# Changing an antibody Fv against a DjlA domain protein

Our target was the co-chaperone DjlA N-terminal domain-containing protein from Desulfatibacillum.

Target sequence: MNENDVVACLANVLMIAGSDNKFTLQEQEIVEWVRLELGADDALLEQAVALVHGGNYQITPAGRFSDQVRNLEDMLLVSMADNTLAAEEKKEILHFAQQLKLTQDQINRMLAQTKALLKGVGRRCNACGTSLDPSDNFCTECGAKIQ

Starting Fv, numbered sequentially along each chain: VH: DVQLQESGPSLVKPSQTLSLTCSVTGDSVTSDVWSWIRKFPGNRLEYMGYVDHDGDTFYNPSLKSRISITRDTSKNQYYLDLNSVTTEDTATYYCANLAKSYWGQGTLVTVSA VL: DIVLTQSPATLSVTPGNSVSLSCRASQSVRNKLHWYQQKSHESPRLLIKAASTRESGIPSRFSGSGSGTDFTLSINSVETEDFGMYFCQQREDRPFTFGGGTKLEIK

Co-folded model of the target and the binder:
Amino acid sequence: MNENDVVACLANVLMIAGSDNKFTLQEQEIVEWVRLELGADDALLEQAVALVHGGNYQITPAGRFSDQVRNLEDMLLVSMADNTLAAEEKKEILHFAQQLKLTQDQINRMLAQTKALLKGVGRRCNACGTSLDPSDNFCTECGAKIQ
Amino acid sequence: DVQLQESGPSLVKPSQTLSLTCSVTGDSVTSDVWSWIRKFPGNRLEYMGYVDHDGDTFYNPSLKSRISITRDTSKNQYYLDLNSVTTEDTATYYCANLAKSYWGQGTLVTVSA
Amino acid sequence: DIVLTQSPATLSVTPGNSVSLSCRASQSVRNKLHWYQQKSHESPRLLIKAASTRESGIPSRFSGSGSGTDFTLSINSVETEDFGMYFCQQREDRPFTFGGGTKLEIK
């Protein structure tokens, strides 16, 4: 993905994170995880924040299909972070999924996978104390097993 | 401030065991993960393994039959033993805590007849 | 083991100019790619963690980008204290591995 696509992916997640007028610690951790997964530096995140704060940004698919599917998963993860899915967030997420032509079965599987990942958000390594990625089997900071 | 300091012989004969000590000050070897890393002539770095807060270890498979990493919590030290060394084990050996980015200054060990 | 290939092996630059150093992984390491600086007679110093997060105390002229298999360390307006060796390290899979290094030297 180019930098404009990366900014769009970040902006899409930020649109969902801020939609209930709360920016929880868990949402902040998810946004940071997404930034790192996309390979974005702080400057690109700042651009995405500025784009969203401009007030005219609309959630837009960016990159190739696999990038767009990942971006949808990230939006779902942040929307579920406070255990609620607001009606406005649900509408925006469903519209994005429809643009990807995902079936209801595919969406349902994605929701189940996202719910499982959410259980891992906020975990810390017992050895080094660093924040763990939800999907990791060992700590990628120190190498210790996750048990 | 956390400090790591390697100590041990600078010269080891082939077929012997290379034994090094890392002395840790400012942190405890009973927490976190404590690693050994070596740099060969020509600037190639190799991760050797670790001992963690529970005393569990990980060893690079390339060294598994020859390497042992242990600790002494009363001295706040951890150790490297590398058995059956050859001249190919000549390197600068570092003790390190990767999660906090602490490194010892390194100690050159030459394996020579 | 995941192989990291750094290029170029040597990069000659006049102070004040900008440079980019490349690190390529033999398979995806996601964002688990770190950059180190090592000067003569010193231990490695972490510059960038997780592809793009600058460590505390590292000057803003250093930045990292990339994900998956293709990573870049950028140094804007190189200063004389920046000359030395630069290594990438992956922590996606054990054993952790390092690239072969790029020597940054004065032109």

Every structure and binding change here was a computer's prediction, not a laboratory observation.

## VL Asn31→Tyr

We began in the binder's CDR-L1, where VL Asn31 lay against the target's helical Leu36 and Glu37 and hydrogen-bonded to the Leu36 backbone. VL Asn31→Tyr was predicted to be a strongly affinity-enhancing change, and this candidate became the parent sequence.

The tyrosine gave up that bond but added packing on target Trp33 and a hydrogen bond to target Asp133. Its length probably let it span helix and loop.

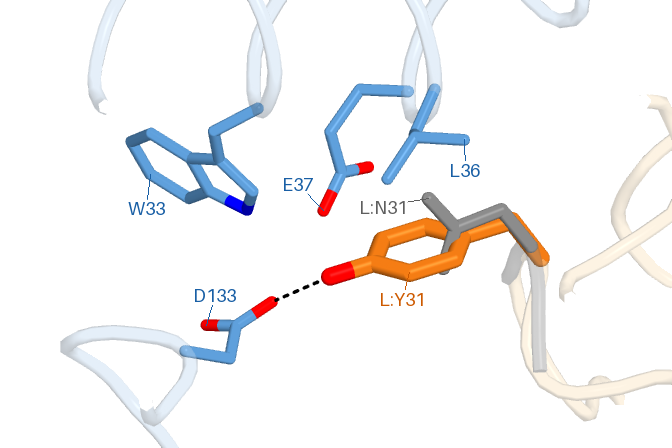
VL Asn31→Tyr beside Trp33, Leu36, Glu37 and Asp133, with the old side chain gray, the new one orange and target residues blue. Dashes in these pictures mark polar contacts in a single prediction; the text goes by what most predictions agree on, which may be fewer bonds.

## VL Arg30→Tyr

Next door, VL Arg30 formed salt bridges with target Glu37, Asp133 and Asp136. With tyrosine engineered in, the target was expected to find the binder a looser partner, so we kept the parent sequence.

The ring made no lasting contact. Three carboxylates presumably needed a positive partner.

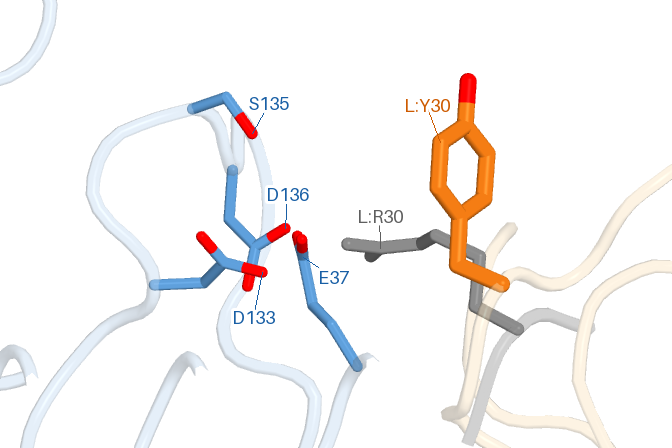
VL Arg30→Tyr with target Glu37, Asp133, Ser135 and Asp136.

## VL Tyr31→Asn, Asp93→Leu and Arg94→Gln

This candidate removed the bridging VL Tyr31 and altered CDR-L3, where VL Asp93 grazed target Phe138, and VL Arg94 packed on Phe138 and Gly143 and bonded to the latter's backbone. Predicted affinity decreased sharply relative to the parent sequence, which stayed.

No reliable complex emerged. Undoing the tyrosine likely contributed, though the three changes could not be separated.

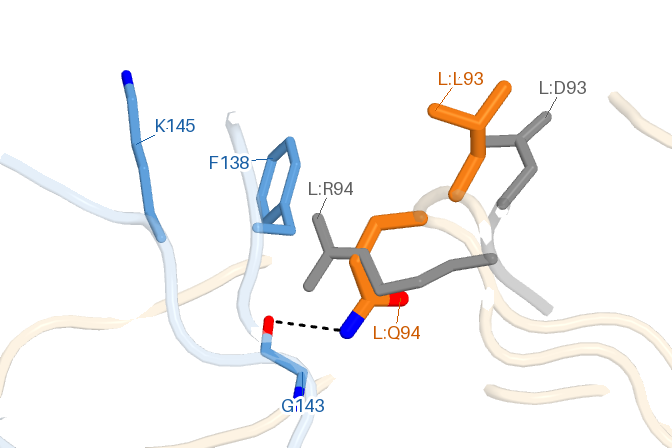
VL Arg94→Gln and Asp93→Leu with target Phe138, Gly143 and Lys145.

## VH Tyr50→Phe and VL Ser52→Ala

Each change removed a hydroxyl. In CDR-H2, VH Tyr50 bonded to the target's Gly143 backbone and packed on Gly143 and Ala144. In CDR-L2, VL Ser52 bonded to the target's Ala40 backbone and touched Asp41. With both changes, the Fv became a tighter binder in the model, and our new parent sequence.

The replacements still touched Gly143 and Asp41, and VL Lys32 gained a salt bridge to target Asp133. Perhaps the lost bonds had not repaid the cost of shedding water, but neither change was tested alone.

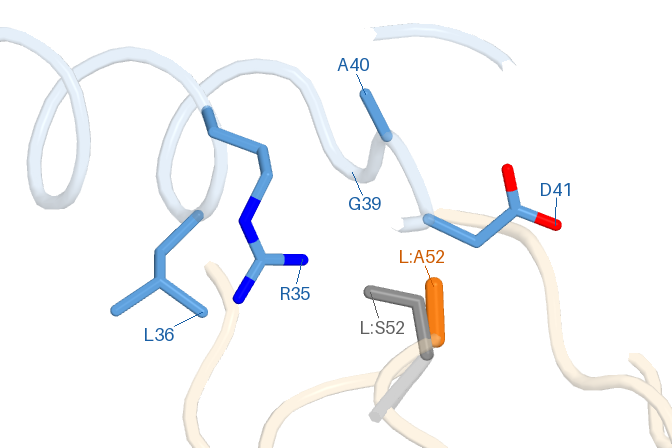
VL Ser52→Ala with target Arg35, Ala40 and Asp41.

## VL Tyr31→Asn, Arg94→Gln and Pro95→Asn

Here we altered VL Tyr31 on the target helix, VL Arg94 on target Phe138 and Gly143, and VL Pro95, which had no regular contact. The model's guess was that this greatly weakened binding, and the parent sequence stood.

The glutamine kept the Gly143 bond, but VL Asn31 held only the target's Leu36 backbone, and VL Lys32 lost bonds to target Asp136 and Thr140. The tyrosine may have been steadying its neighbor.

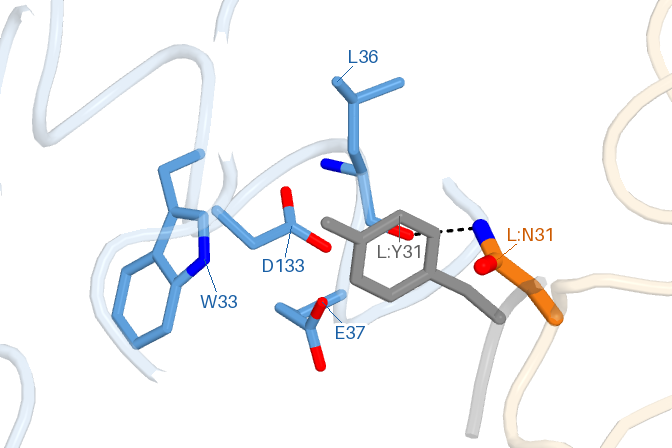
VL Tyr31→Asn with target Trp33, Leu36, Glu37 and Asp133.

## VL Tyr31→Trp

What about a larger ring where VL Tyr31 covered target Trp33, Leu36 and Glu37 and bonded to Asp133? Tryptophan made predicted binding weaker, so tyrosine stayed.

It touched all four residues but made no hydrogen bond, and VL Arg30 lost its bridge to target Glu37. Bulk apparently could not replace a well-placed hydroxyl.

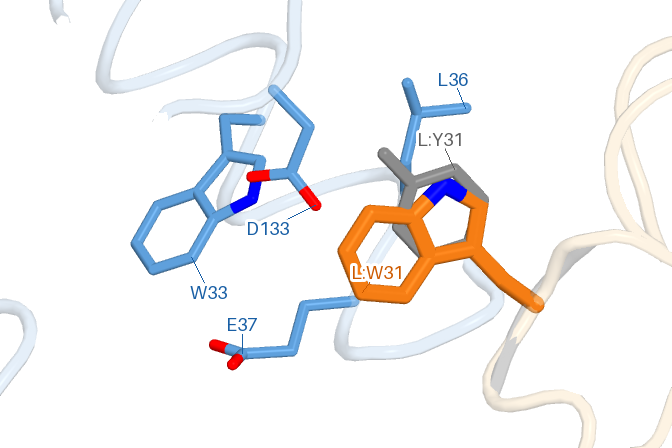
VL Tyr31→Trp with target Trp33, Leu36, Glu37 and Asp133.

## VL Arg30→Pro and Tyr31→Met

VL Arg30 engaged the target's three acids and Ser135, while VL Tyr31 linked helix and loop. Replacing both was computed to be strongly affinity-reducing, and we discarded the candidate.

The model could not place it confidently. Charge, ring and hydroxyl had all gone, and proline may have strained CDR-L1.

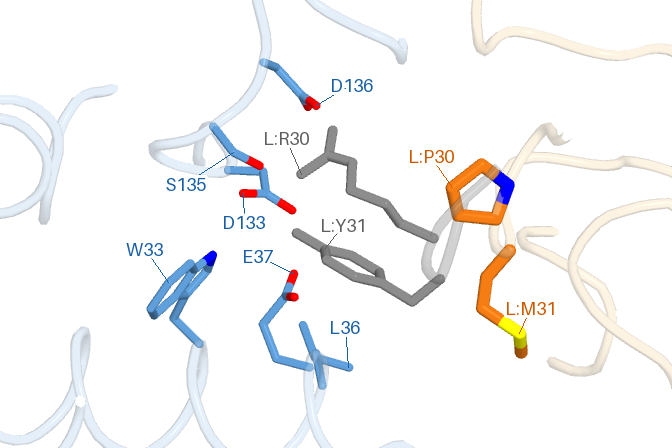
VL Arg30→Pro and Tyr31→Met with target Trp33, Glu37, Asp133 and Asp136.

## VH Phe50→Leu, VL Lys32→Met and VL Arg91→Phe

VH Phe50 rested on target Gly143. VL Lys32 bound target Asp133, Asp136 and Thr140, and VL Arg91, in CDR-L3, gripped Glu141 by side chain and backbone. The target was predicted to find this candidate a far looser partner, and the parent sequence remained.

No convincing arrangement formed, plausibly because two positive charges facing acids had become hydrophobic groups.

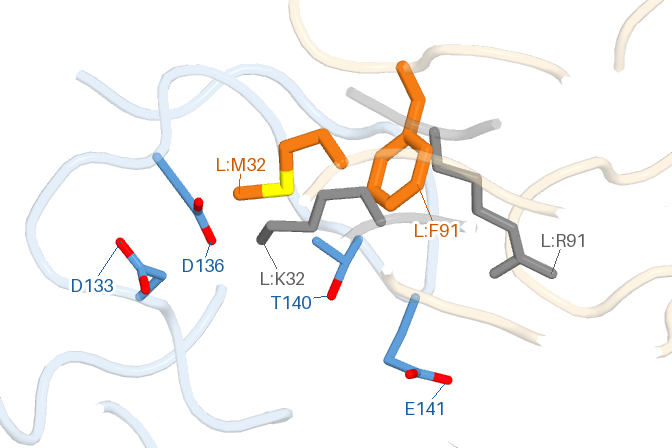
VL Arg91→Phe and Lys32→Met with target Asp133, Asp136, Thr140 and Glu141.

## VH Val29→Ile and VL Asp93→Glu

VH Val29, in CDR-H1, had no steady hold on the target, and VL Asp93 only brushed its Phe138. Predicted affinity was roughly maintained, and we did not adopt the pair.

Both replacements stayed peripheral, as one might expect of conservative changes, although VL Ala52 slipped off target Asp41.

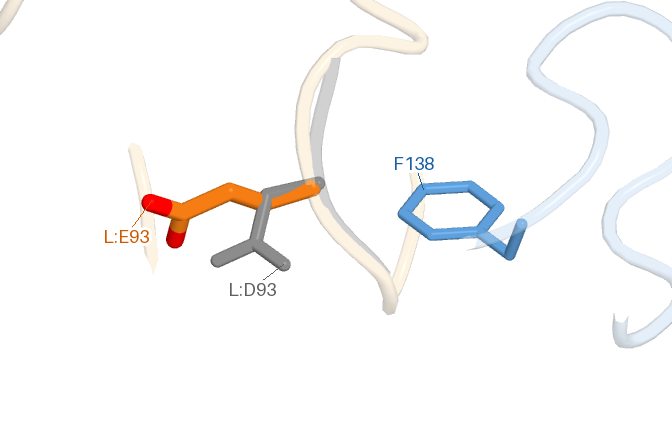
VL Asp93→Glu with target Phe138.

## VL Arg30→His and Phe96→Met

VL Arg30 served the target's acidic cluster, and VL Phe96, in CDR-L3, lay across target Phe138, Cys142 and Gly143. Once both were replaced, the Fv became a much weaker binder in the model, so the parent sequence held.

Histidine scarcely reached Glu37, and methionine kept only Cys142. Lost charge and lost flat packing could each have mattered.

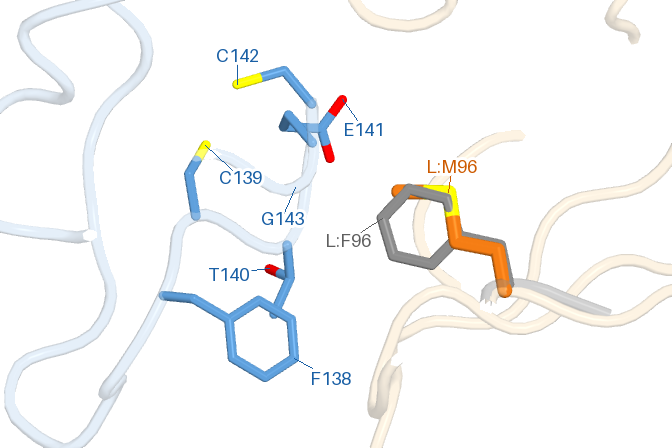
VL Phe96→Met with target Phe138, Cys142 and Gly143.

## VH Asp54→Ala, VL Asp93→Glu and VL Pro95→Asn

Neither VH Asp54, in CDR-H2, nor VL Pro95 held the target, and VL Asp93 skimmed its Phe138. The model's guess was that these changes strengthened binding, and they entered the parent sequence.

None made a new contact, though VL Arg94 shifted its packing from target Gly143 to Lys145. The contacts did not explain the gain.

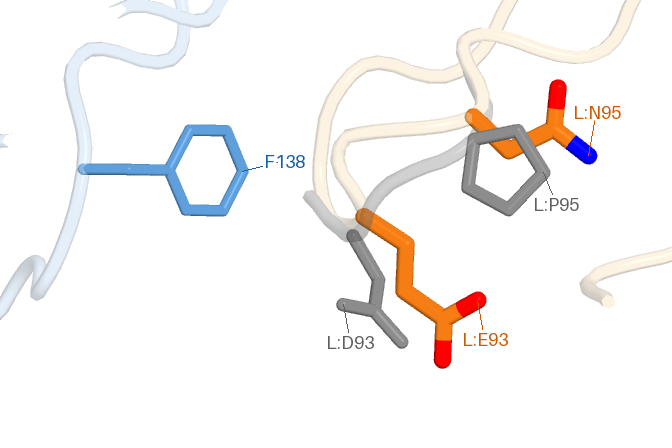
VL Asp93→Glu and Pro95→Asn with target Phe138.

## VL Arg30→Thr and Arg94→Ala

VL Arg30 now bound target Asp133, Ser135 and Asp136. VL Arg94 bonded to the target's Gly143 backbone and packed on Phe138 and the like-charged Lys145. Shortening both made computed binding much weaker, and both arginines stayed.

Threonine lost touch, and alanine hardly met Phe138. Any relief of repulsion seemed outweighed by the lost contacts.

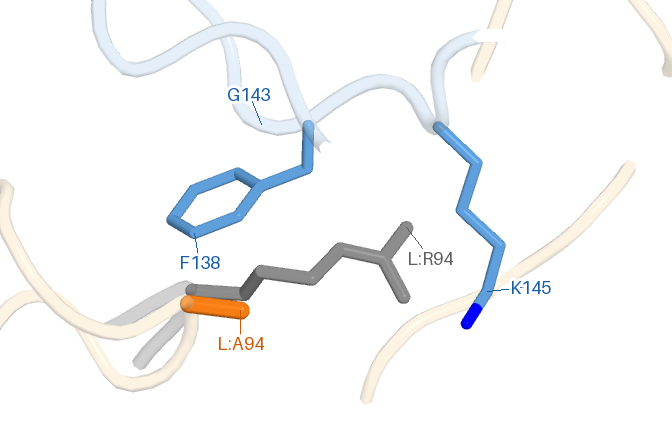
VL Arg94→Ala with target Phe138, Gly143 and Lys145.

## VH Asp32→Leu and VL Tyr31→Ile

VH Asp32, in CDR-H1, shared a backbone hydrogen bond with target Ala127 and packed on Cys128, while VL Tyr31 sat on the helix. The pair was predicted to be strongly affinity-reducing, and we set it aside.

No trustworthy complex resulted. Isoleucine could not offer tyrosine's reach or hydroxyl, but leucine's share was unknown.

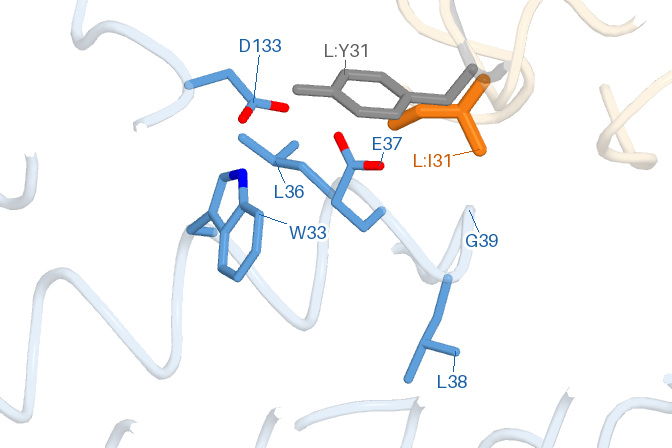
VL Tyr31→Ile with target Trp33, Leu36, Glu37 and Asp133.

## VL Tyr31→Asn, Ala52→Ser and Glu93→Asp

This candidate restored three starting residues. VL Tyr31 had spanned target Trp33 and Asp133, while VL Ala52 and VL Glu93 lightly touched the target near Ala40 and Phe138, respectively. The target was expected to find it a much looser partner, leaving the parent sequence unchanged.

Serine bonded to target Arg35 and Ala40, but asparagine reached only Leu36, and VL Lys32 again lost target Asp136. The added bonds apparently could not offset the missing tyrosine.

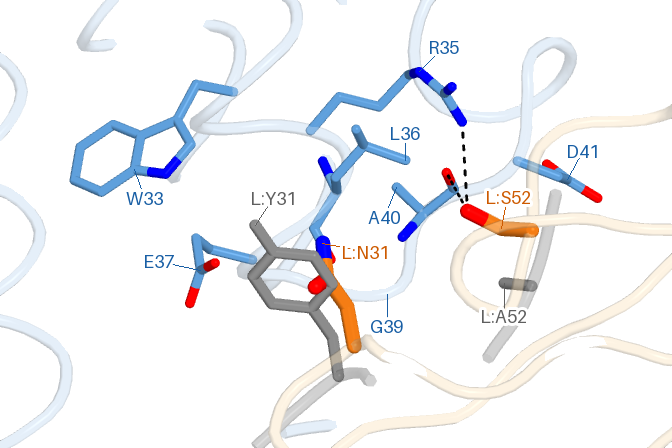
VL Tyr31→Asn and Ala52→Ser with target Trp33, Arg35, Leu36 and Ala40.

## VH Asp32→Asn, VH Asp52→Asn and VL Thr53→Ser

VH Asp32 met target Ala127 and Cys128, VH Asp52 grazed Ala144, and VL Thr53 bonded to Arg35. Predicted affinity decreased against the parent sequence, which we retained.

All three kept their contacts, and only VH His53's packing on target Asn126 disappeared. The cause remained unclear.

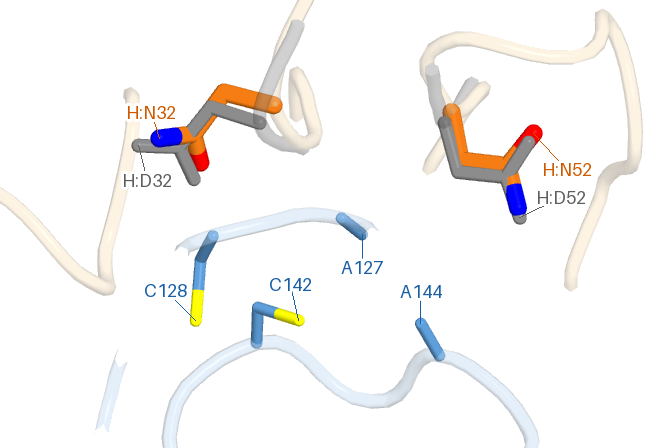
VH Asp32→Asn and Asp52→Asn with target Ala127, Cys128 and Ala144.

## VL Lys32→Thr

VL Lys32, in CDR-L1, paired with target Asp133 and Asp136 and bonded to Thr140. With threonine there, the Fv became a far weaker binder in the model, so lysine stayed.

This single change left no dependable binding arrangement, suggesting that a long, positive side chain was central here.

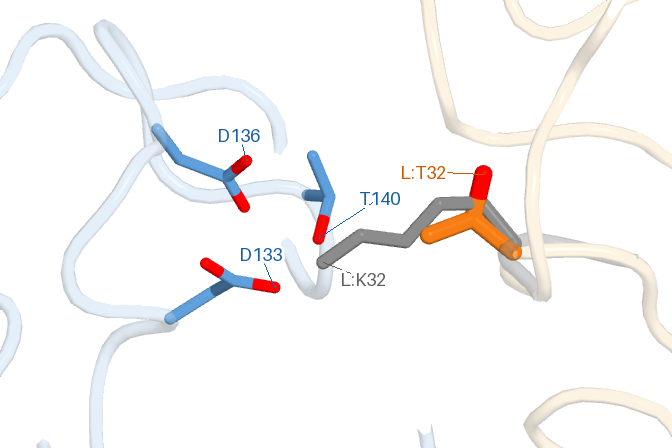
VL Lys32→Thr, laid onto the parent sequence's pose, with target Asp133, Asp136 and Thr140.

## VH His53→Glu, VH Leu98→Asn and VL Tyr31→Phe

VH His53 packed on target Asn126 and Ala127, VH Leu98 in CDR-H3 brushed Glu141, and VL Tyr31 bonded to Asp133. The model's guess was that the trio greatly weakened binding, and we passed it over.

Asparagine gained a bond to the target's Cys142 backbone, and VH Asp56 paired with target Lys145. But glutamate lost Asn126, phenylalanine kept the helix without bonding to Asp133, and VL Arg91 lost its bridge to Glu141. Those losses probably dominated.

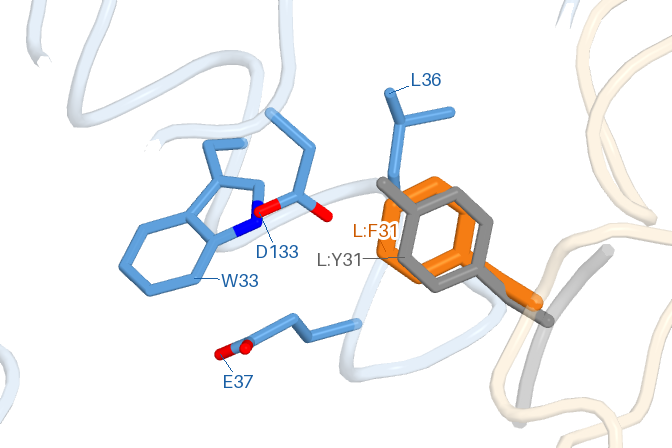
VL Tyr31→Phe with target Trp33, Leu36, Glu37 and Asp133.

## What the predictions favored

The best design carried VH Tyr50→Phe and Asp54→Ala with VL Asn31→Tyr, Ser52→Ala, Asp93→Glu and Pro95→Asn. Its interface was confidently modelled, and its predicted binding far exceeded the start's.

Final sequence: VH: DVQLQESGPSLVKPSQTLSLTCSVTGDSVTSDVWSWIRKFPGNRLEYMGFVDHAGDTFYNPSLKSRISITRDTSKNQYYLDLNSVTTEDTATYYCANLAKSYWGQGTLVTVSA VL: DIVLTQSPATLSVTPGNSVSLSCRASQSVRYKLHWYQQKSHESPRLLIKAAATRESGIPSRFSGSGSGTDFTLSINSVETEDFGMYFCQQREERNFTFGGGTKLEIK

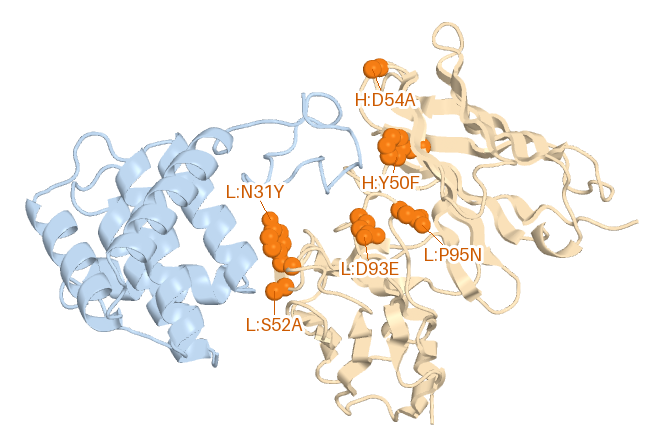
The final complex, with the target pale blue, the binder pale orange and side chains differing from the start as orange spheres.

The predictions favored three CDR-L1 residues above all: VL Arg30 and VL Lys32, long and positive against target Asp133 and Asp136, and VL Tyr31, with its ring on the Trp33 helix and its hydroxyl on Asp133. With less direct evidence, they favored VL Arg91 at target Glu141, and VL Arg94 and the aromatic VL Phe96 around target Phe138 and Gly143.

Hydroxyls at VH 50 and VL 52 appeared dispensable. The things to avoid were uncharged residues facing the target's acids, and trading away VL Tyr31, even for a larger ring.